# Reshaping a minibinder against a Clostridium butyricum phage protein

The binder covered a surface made of a strand near the target's N-terminus, the loop that follows it, and several neighboring strands. Acidic side chains were scattered there among valines, prolines and aromatic rings. The target was a phage protein from Clostridium butyricum, possibly a single domain of it, and the binder was a 71-residue minibinder.

Target sequence: MNGFNEEVFIPEKIRSGANIPVKVSEVDLKAAESIKEMQPVYYNSTSKEFTIKSENGELYGFSAVASEVSEENISKTQIPVYLSGEFYKSSVKDVLANEEDVNALAILARKLGIFLE

Starting binder: GKYYLRVYRFDAEDDGRLEFAINLELENPVLDYDAFQDRSGNIQLFYLEERNPDDESDSEIWMRRYIIEAQ

The predicted pose of the binder on its target:
Amino acid sequence: MNGFNEEVFIPEKIRSGANIPVKVSEVDLKAAESIKEMQPVYYNSTSKEFTIKSENGELYGFSAVASEVSEENISKTQIPVYLSGEFYKSSVKDVLANEEDVNALAILARKLGIFLE
Amino acid sequence: GKYYLRVYRFDAEDDGRLEFAINLELENPVLDYDAFQDRSGNIQLFYLEERNPDDESDSEIWMRRYIIEAQ
Repeated sequence: MNGFNEEVFIPEKIRSGANIPVKVSEVDLKAAESIKEMQPVYYNSTSKEFTIKSENGELYGFSAVASEVSEENISKTQIPVYLSGEFYKSSVKDVLANEEDVNALAILARKLGIFLE
Repeated sequence: GKYYLRVYRFDAEDDGRLEFAINLELENPVLDYDAFQDRSGNIQLFYLEERNPDDESDSEIWMRRYIIEAQ
């Protein structure tokens, strides 16, 4: 146990259930993009980039962290992304303009095993 | 009651030698978890905890993130 440090983040009430497994993976978020917790992450197969932009992209998952662009991280940023699970729709409202966008996102997400409820 | 979540890392290139072990002592039960080693060698652990498990009307599911830094 010697030689390691622990870091505990503030817990989040973002899961609506535990019937779907927790699955998390890292991606390299496109350079110069800031992201919020539970913001959707898309994969653009043309540019081969993970991005916050939905245009020409396929929904991949939802960010587990917030990350801001700064002088120190103007390149691609490695972020953890939730790939499956049961989450509250309210968990994504801060990043989406309206409930119609959340409902449209929910339809896409459930095809991946991510349920917004 | 007390609950435990143990994390082990093994060196796949050195015949599976145990590199470290940590035992997290928790106040709440763990419903599920996932973990991975990030590019910096840190272990990022995500787990679901059930808060107030004995009170069905007030039981909640919370996601917690725990980072074990490499030394």

Every structure and outcome here was computed, and none was measured in an assay. Each round mutated the best binder so far, called the baseline, and was compared with it.

## Round 1

The first mutation was p.Glu69Tyr, in the binder's C-terminal loop. Glu69 made a backbone hydrogen bond with target Asn5 and rested against it, but also lay near the like charge of target Glu7. Computed binding went up sharply, and this became the baseline.

Tyr69 kept the Asn5 contacts, packed against target Glu6 and Glu7, and hydrogen-bonded to Glu7. It probably helped by replacing repulsion with a neutral ring whose hydroxyl can pair with a carboxylate.

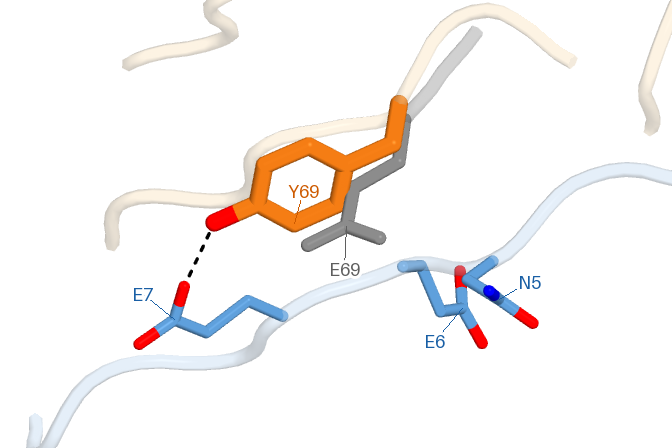
Binder p.Glu69Tyr beside target Asn5, Glu6 and Glu7, with the old side chain gray, the new one orange and target residues blue. In every panel, a dashed line is a polar contact in that particular model; the discussion ignores those that don't recur across predictions.

## Round 2

Next, p.Asp32Gly was paired with p.Ile61Leu. Asp32, in binder strand 3, touched target Val22 and hydrogen-bonded to its backbone, while Ile61, in strand 5, lay against target Gly17. The pair was computed to be strongly unfavorable and was dropped.

The model could not place this variant reliably. Glycine has no side chain to hydrogen-bond with and tends to destabilize strands, though the leucine may also have contributed.

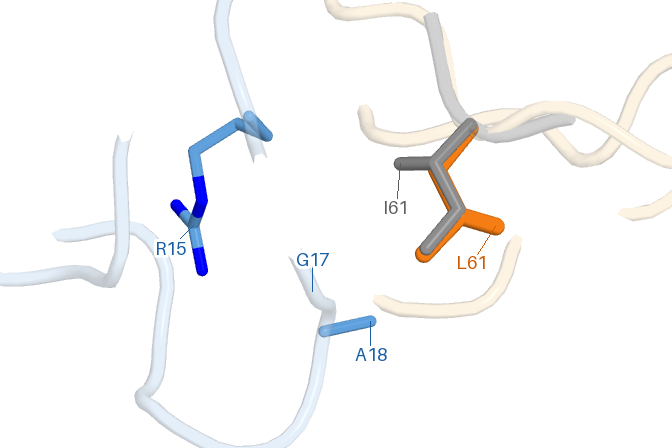
Binder p.Ile61Leu near target Arg15, Gly17 and Ala18, overlaid on the earlier design's pose.

## Round 3

Binder Tyr66, in strand 5, packed against target Val8. With p.Tyr66Arg, the design was more likely to bind, by the model, and took over as the baseline.

Arg66 still reached Val8 and added a salt bridge to target Glu6, a plausible source of the gain on this acidic stretch. Binder Arg64 also picked up contact with target Val8 and a hydrogen bond to the Phe9 backbone, while binder Arg51 eased away from target Pro11.

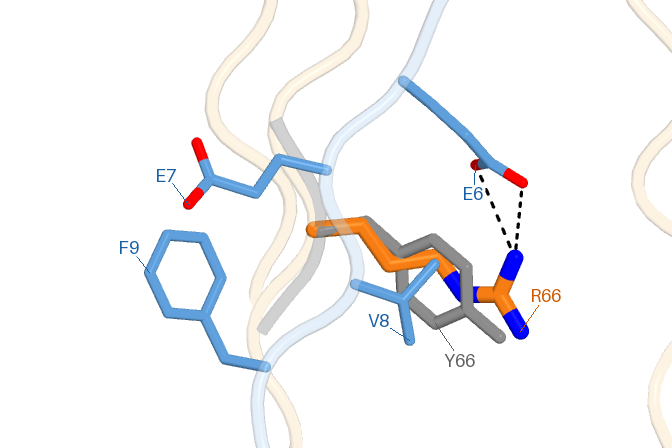
Binder p.Tyr66Arg with target Glu6, Glu7, Val8 and Phe9.

## Round 4

This round combined p.Asp38Phe and p.Ile67Met. Binder Asp38, in strand 3, sat near the like charge of target Glu26. Ile67, in strand 5, paired its backbone with target Glu7 and leaned on Phe9. Computed binding fell steeply, so neither mutation was kept.

No dependable pose emerged. Any relief from removing the charge was apparently outweighed, perhaps by the bulky ring or by the loss of a strand-favoring isoleucine.

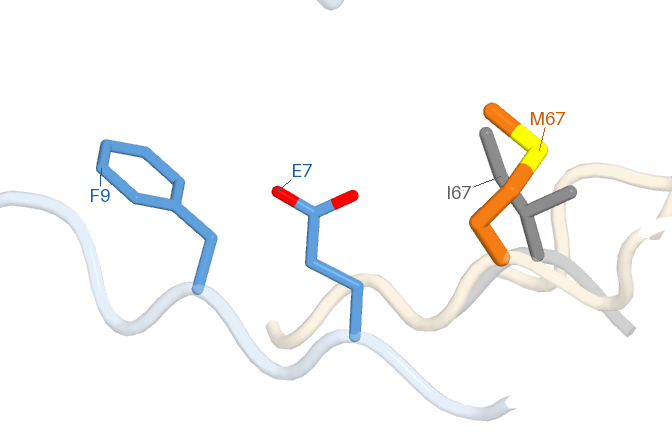
Binder p.Ile67Met next to target Glu7 and Phe9.

## Round 5

The mutation p.Phe36Arg replaced a strand 3 ring that lay across target Val24 and Glu26. By the model, the variant was far less likely to bind, and Phe36 stayed.

The complex had no trustworthy arrangement. Although Glu26 offered an opposite charge, a flexible arginine was probably a poor substitute for a flat, nonpolar surface over Val24.

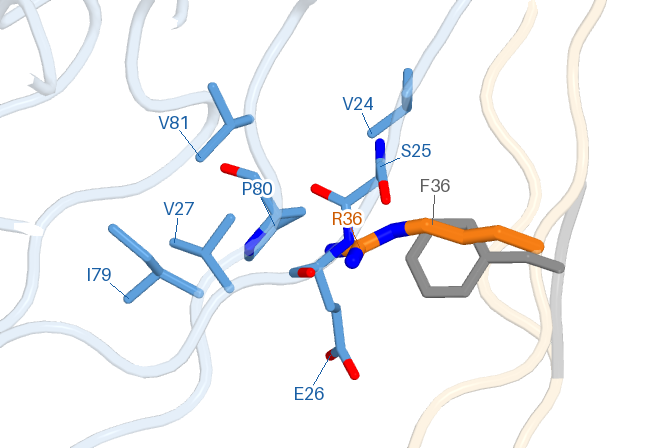
Binder p.Phe36Arg overlaid on the earlier design's pose, near target Val24, Glu26 and Pro80.

## Round 6

Here p.Asp32Phe came with p.Arg51Met. Binder Asp32 hydrogen-bonded to the backbone of target Val22, whereas Arg51, in strand 4, only grazed target Pro11. The combination was computed to be highly unfavorable and was discarded.

Phe32 lay against target Ala18, Ile20 and Pro21 without the Val22 bond, and Met51 made no lasting contact. Binder Ile61 shifted from target Gly17 to Ala18, and binder Arg64 lost its Val8 and Phe9 contacts. The new packing may not have repaid the missing hydrogen bond, but the two mutations could not be separated.

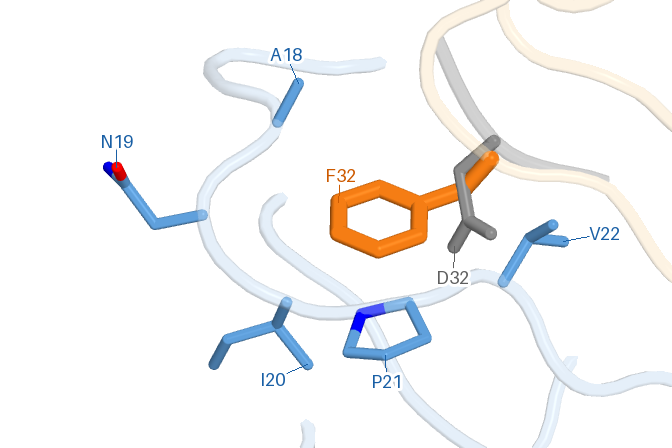
Binder p.Asp32Phe among target Ala18, Ile20, Pro21 and Val22.

## Round 7

Binder Asp15, a loop residue with no stable target contact, was changed by p.Asp15Gly. Computed binding was essentially unchanged, and the baseline stood. Gly15 also stayed clear of the target, which likely explained the indifference.

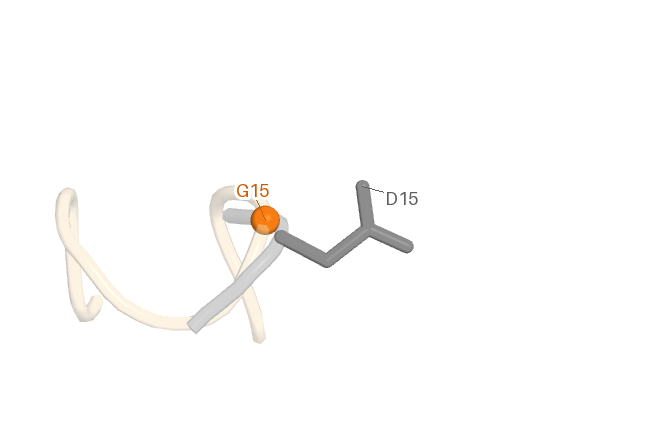
Binder p.Asp15Gly, with no target residue close enough to draw.

## Round 8

In strand 3, p.Asp34Trp replaced a binder residue that touched target Val22 and Lys23 and hydrogen-bonded to the Val24 backbone. Computed binding dropped a long way, and the mutation was rejected.

The model found no convincing pose. A small carboxylate can accept a hydrogen bond from an exposed backbone amide; tryptophan cannot, and its bulk may have crowded the site.

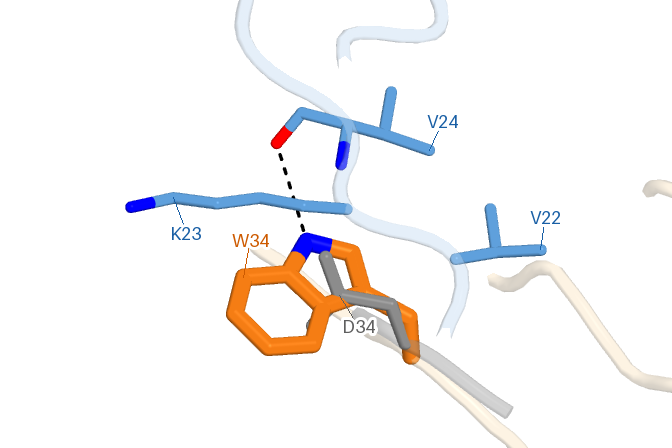
Binder p.Asp34Trp beside target Val22, Lys23 and Val24.

## Round 9

The mutations p.Met63Ile and p.Arg66Gln both fell in binder strand 5. Met63 paired its backbone with target Glu12 and nestled among Ile14, Arg15, Val22 and Tyr82, while Arg66 bridged to target Glu6 and touched Val8. This variant was much less likely to bind, by the model, and was set aside.

Ile63 retained only Ile14 and Tyr82, and Gln66 only a hydrogen bond to Glu6. Binder Arg64 lost its Val8 and Phe9 contacts, although binder Ile68 met target Phe4. Shorter reach at 63, lost charge at 66, or both could have been responsible.

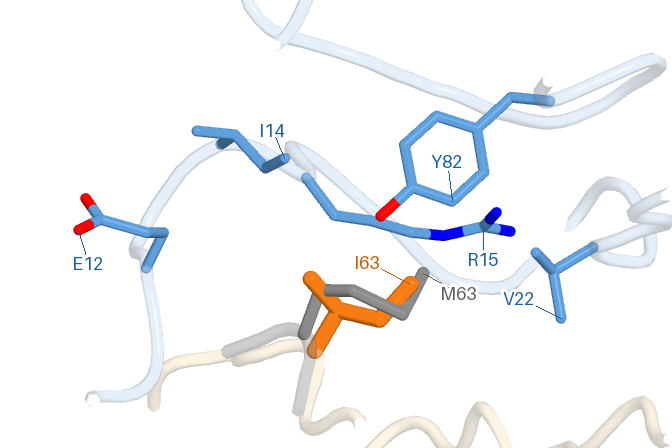
Binder p.Met63Ile with target Glu12, Ile14, Arg15, Val22 and Tyr82.

## Round 10

Two neighbors in binder strand 5 changed through p.Arg65Trp and p.Arg66Tyr. Arg65 packed against target Phe9 and paired with its backbone; Arg66 engaged target Glu6 and Val8. Together they were computed to be very unfavorable, leaving the baseline in place.

The pose became uncertain. Tyrosine could not form the Glu6 salt bridge, but earlier baselines had accommodated it, so the bulky tryptophan probably added to the damage.

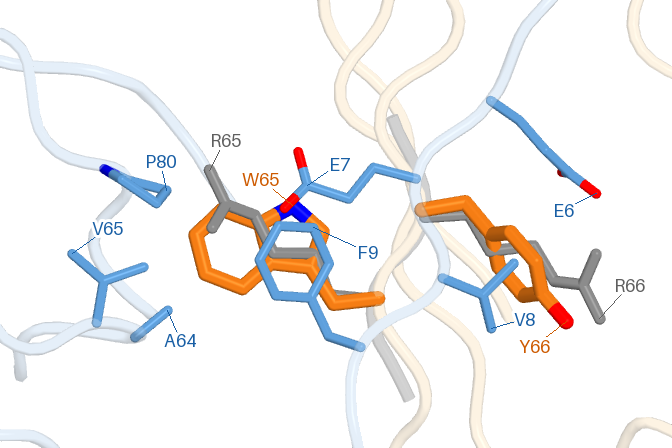
Binder p.Arg65Trp and p.Arg66Tyr overlaid on the earlier design's pose, near target Glu6, Val8, Phe9 and Val65.

## Round 11

This round joined p.Val7Ile with p.Arg39Lys. Binder Val7, in strand 1, had no regular target contact, while Arg39, in a loop, formed a salt bridge with target Asp28 and touched Gln78. Computed binding went up, and both mutations entered the baseline.

Lys39 kept the same partners, Ile7 remained off the interface, and binder Ile22 lost touch with target Phe4. These contacts did not explain the gain, and neither mutation could be credited alone.

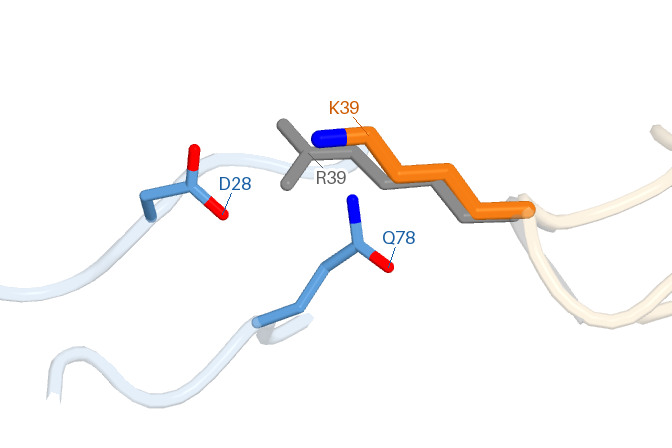
Binder p.Arg39Lys with target Asp28 and Gln78.

## Round 12

Binder Ile22, in strand 2, now had no persistent target contact, and p.Ile22Val shortened it. The change was computed to be unfavorable and was not retained.

The new valine touched target Phe4, while binder Arg64 lost its Val8 and Phe9 contacts. The cause was unclear, though a smaller side chain might have altered the binder's own packing.

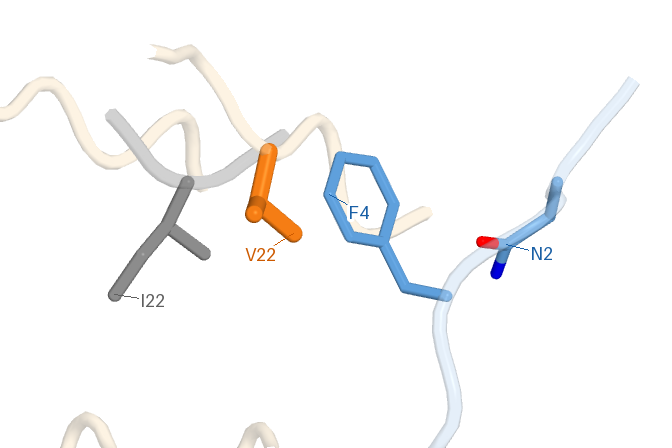
Binder p.Ile22Val near target Asn2 and Phe4.

## Round 13

At the binder's N-terminus, p.Gly1Gln altered a residue that did not engage the target. The design was about as likely to bind as before, by the model, so Gly1 remained. Glutamine found no partner either.

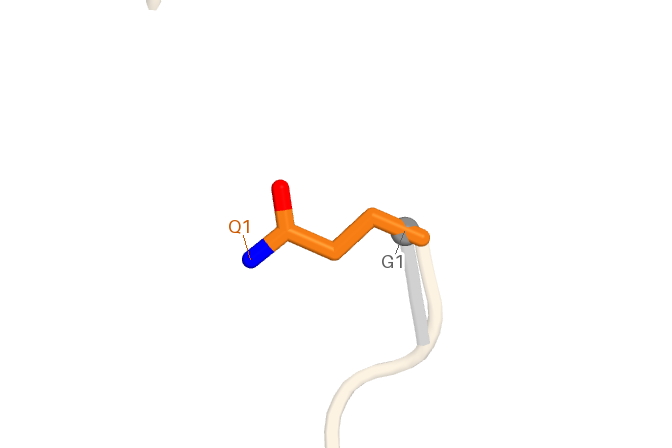
Binder p.Gly1Gln, with no target residue within drawing distance.

## Round 14

The mutation p.Tyr69Trp exchanged one aromatic residue for another. Binder Tyr69 lay along target Asn5, Glu6 and Glu7, hydrogen-bonding to the Asn5 backbone and to Glu7. Computed binding plunged, and tyrosine was kept.

No reliable pose was found. Being neutral and aromatic was apparently not enough: the position seemed to need tyrosine's narrower shape, its hydroxyl, or both.

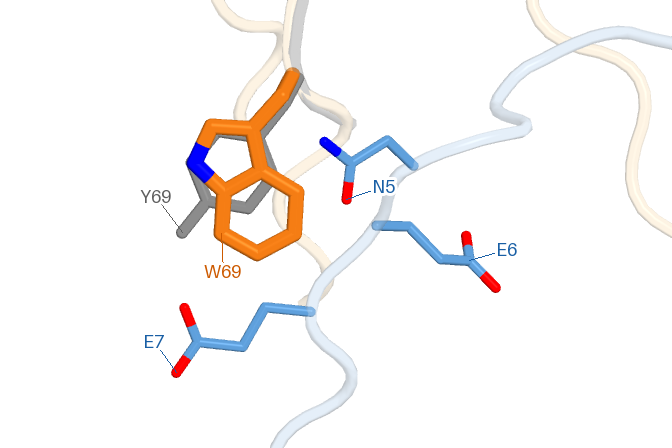
Binder p.Tyr69Trp overlaid on the earlier design's pose, beside target Asn5, Glu6 and Glu7.

## Round 15

With p.Arg64Glu, a charge was reversed in binder strand 5. Arg64 touched target Val8 and Pro11 and hydrogen-bonded to the Phe9 backbone. The mutation was computed to be roughly neutral and was not adopted.

Glu64 kept only Pro11, which binder Arg51 now also touched. This suggested that Arg64's other contacts mattered little, and that their coming and going was a weak explanation for earlier outcomes.

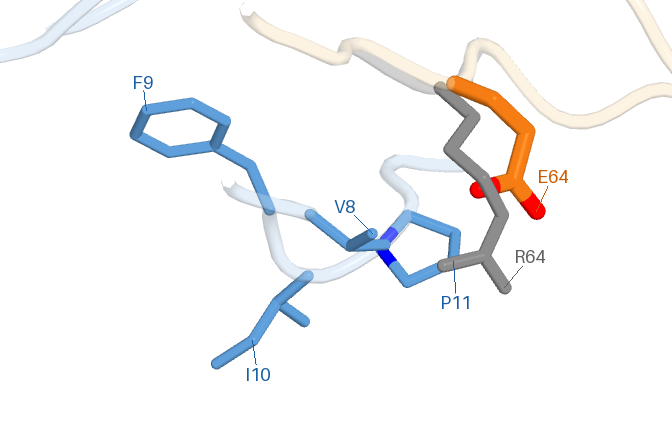
Binder p.Arg64Glu alongside target Val8, Phe9, Ile10 and Pro11.

## Round 16

The mutation p.Glu56Asp trimmed a binder loop residue that had no steady partner on the target. Computed binding held about level, and so the baseline stayed. Asp56 preserved the charge and likewise remained off the interface.

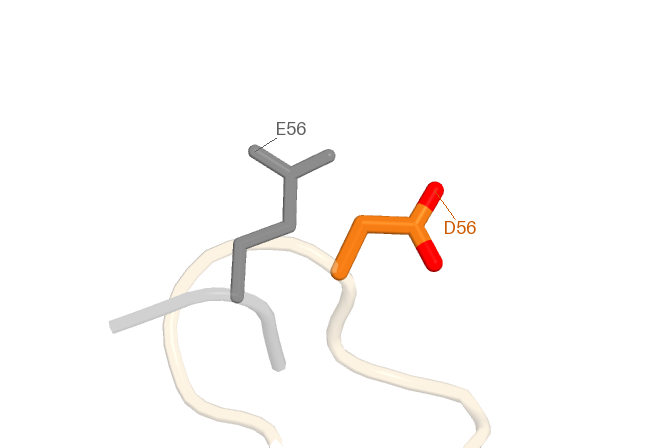
Binder p.Glu56Asp, with no target residue near enough to show.

## Round 17

In binder strand 5, p.Glu60Tyr accompanied p.Ile67Met. Glu60 rested against target Lys13, and Ile67 paired with the target Glu7 backbone and touched Phe9. By the model, binding became far less likely, and both were dropped.

The variant could not be placed with confidence. Met67 had now appeared in two steep declines, which made it suspect, but it was never tried alone. Removing an acid beside Lys13 could also have hurt.

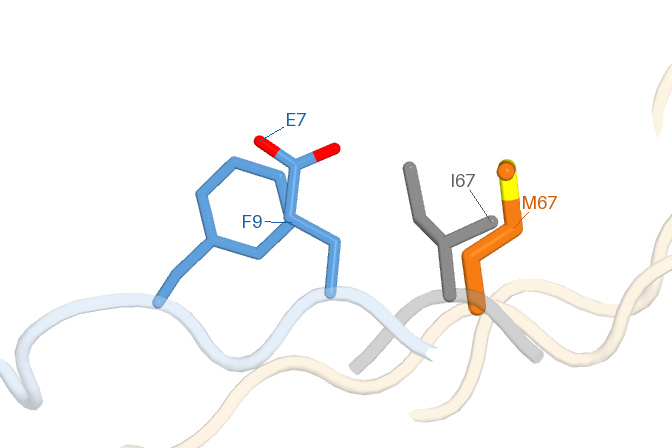
Binder p.Ile67Met overlaid on the earlier design's pose, next to target Glu7 and Phe9.

## Round 18

On its own, p.Asp32Glu lengthened the binder side chain that hydrogen-bonded to the backbone of target Val22. It was computed to be strongly unfavorable, so aspartate stayed.

Glu32 lost that bond and merely brushed target Ala18, Pro21 and Val22. Binder Ile22 and Ile68 met target Phe4, and binder Arg64 left Val8. With the charge conserved, aspartate's exact reach seemed to be what mattered, consistent with the glycine and phenylalanine variants.

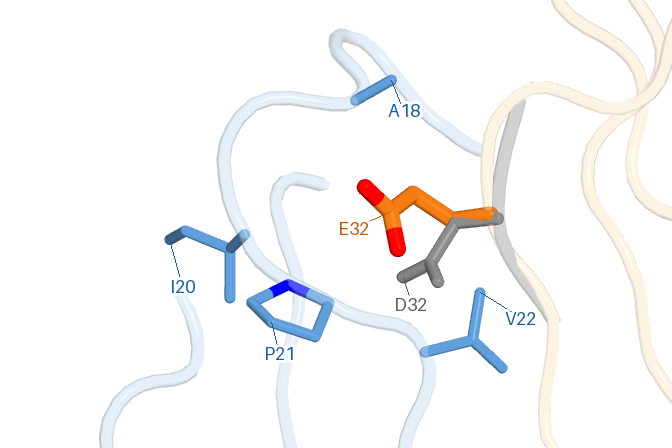
Binder p.Asp32Glu near target Ala18, Ile20, Pro21 and Val22.

## Round 19

The loop mutations p.Asp15Gly and p.Glu56Asp were combined, both at binder positions without stable target contacts. Computed binding barely moved, and neither was carried forward. The new residues also stayed off the interface, as each had alone.

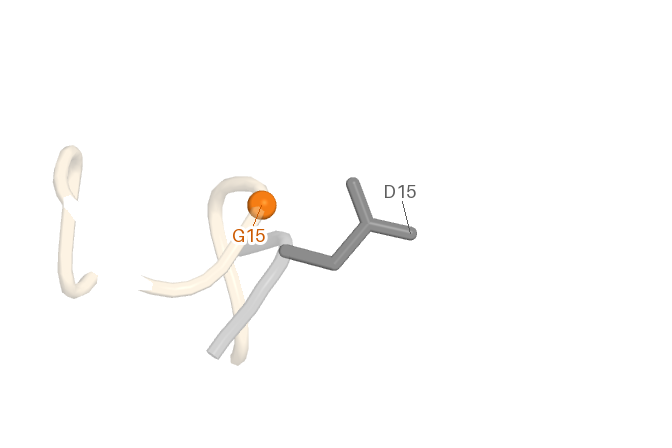
Binder p.Asp15Gly, with no target residue close enough to appear.

## What this target wants from a binder

The best design came from round 11 and carried p.Val7Ile, p.Arg39Lys, p.Tyr66Arg and p.Glu69Tyr. By the model, it was far more likely to bind than the starting binder, and its interface was predicted with confidence.

Final binder: GKYYLRIYRFDAEDDGRLEFAINLELENPVLDYDAFQDKSGNIQLFYLEERNPDDESDSEIWMRRRIIYAQ

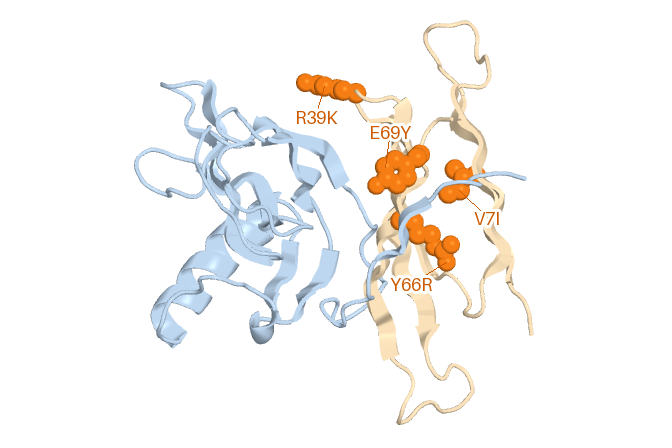
The whole final complex, with the target pale blue, the binder pale orange and side chains that differ from the start as orange spheres.

The modelled interface rested on backbone pairing of binder residues 63, 65, 67 and 69 with target Glu12, Phe9, Glu7 and Asn5. Along that edge, the predictions favored side chains suited to the target's acids: arginine at binder position 66 for Glu6, and tyrosine at 69 for Glu7, rather than glutamate or tryptophan.

On binder strand 3, they favored short aspartates at 32 and 34 to meet the backbone of target Val22 and Val24, and phenylalanine at 36 to cover Val24. Binder Phe46 and Leu48 supplied further nonpolar packing but were never varied, and a positive residue at 39 paired with target Asp28. Keeping binder Met63, Arg65 and Ile67 looked prudent, although each was changed only alongside another mutation.

Binder positions 1, 15, 56 and 64 tolerated the substitutions tried. The predictions argued against shortening binder Ile22 and, more strongly, against lengthening Asp32, putting tryptophan at 34 or 69, or trading the ring at 36 for arginine.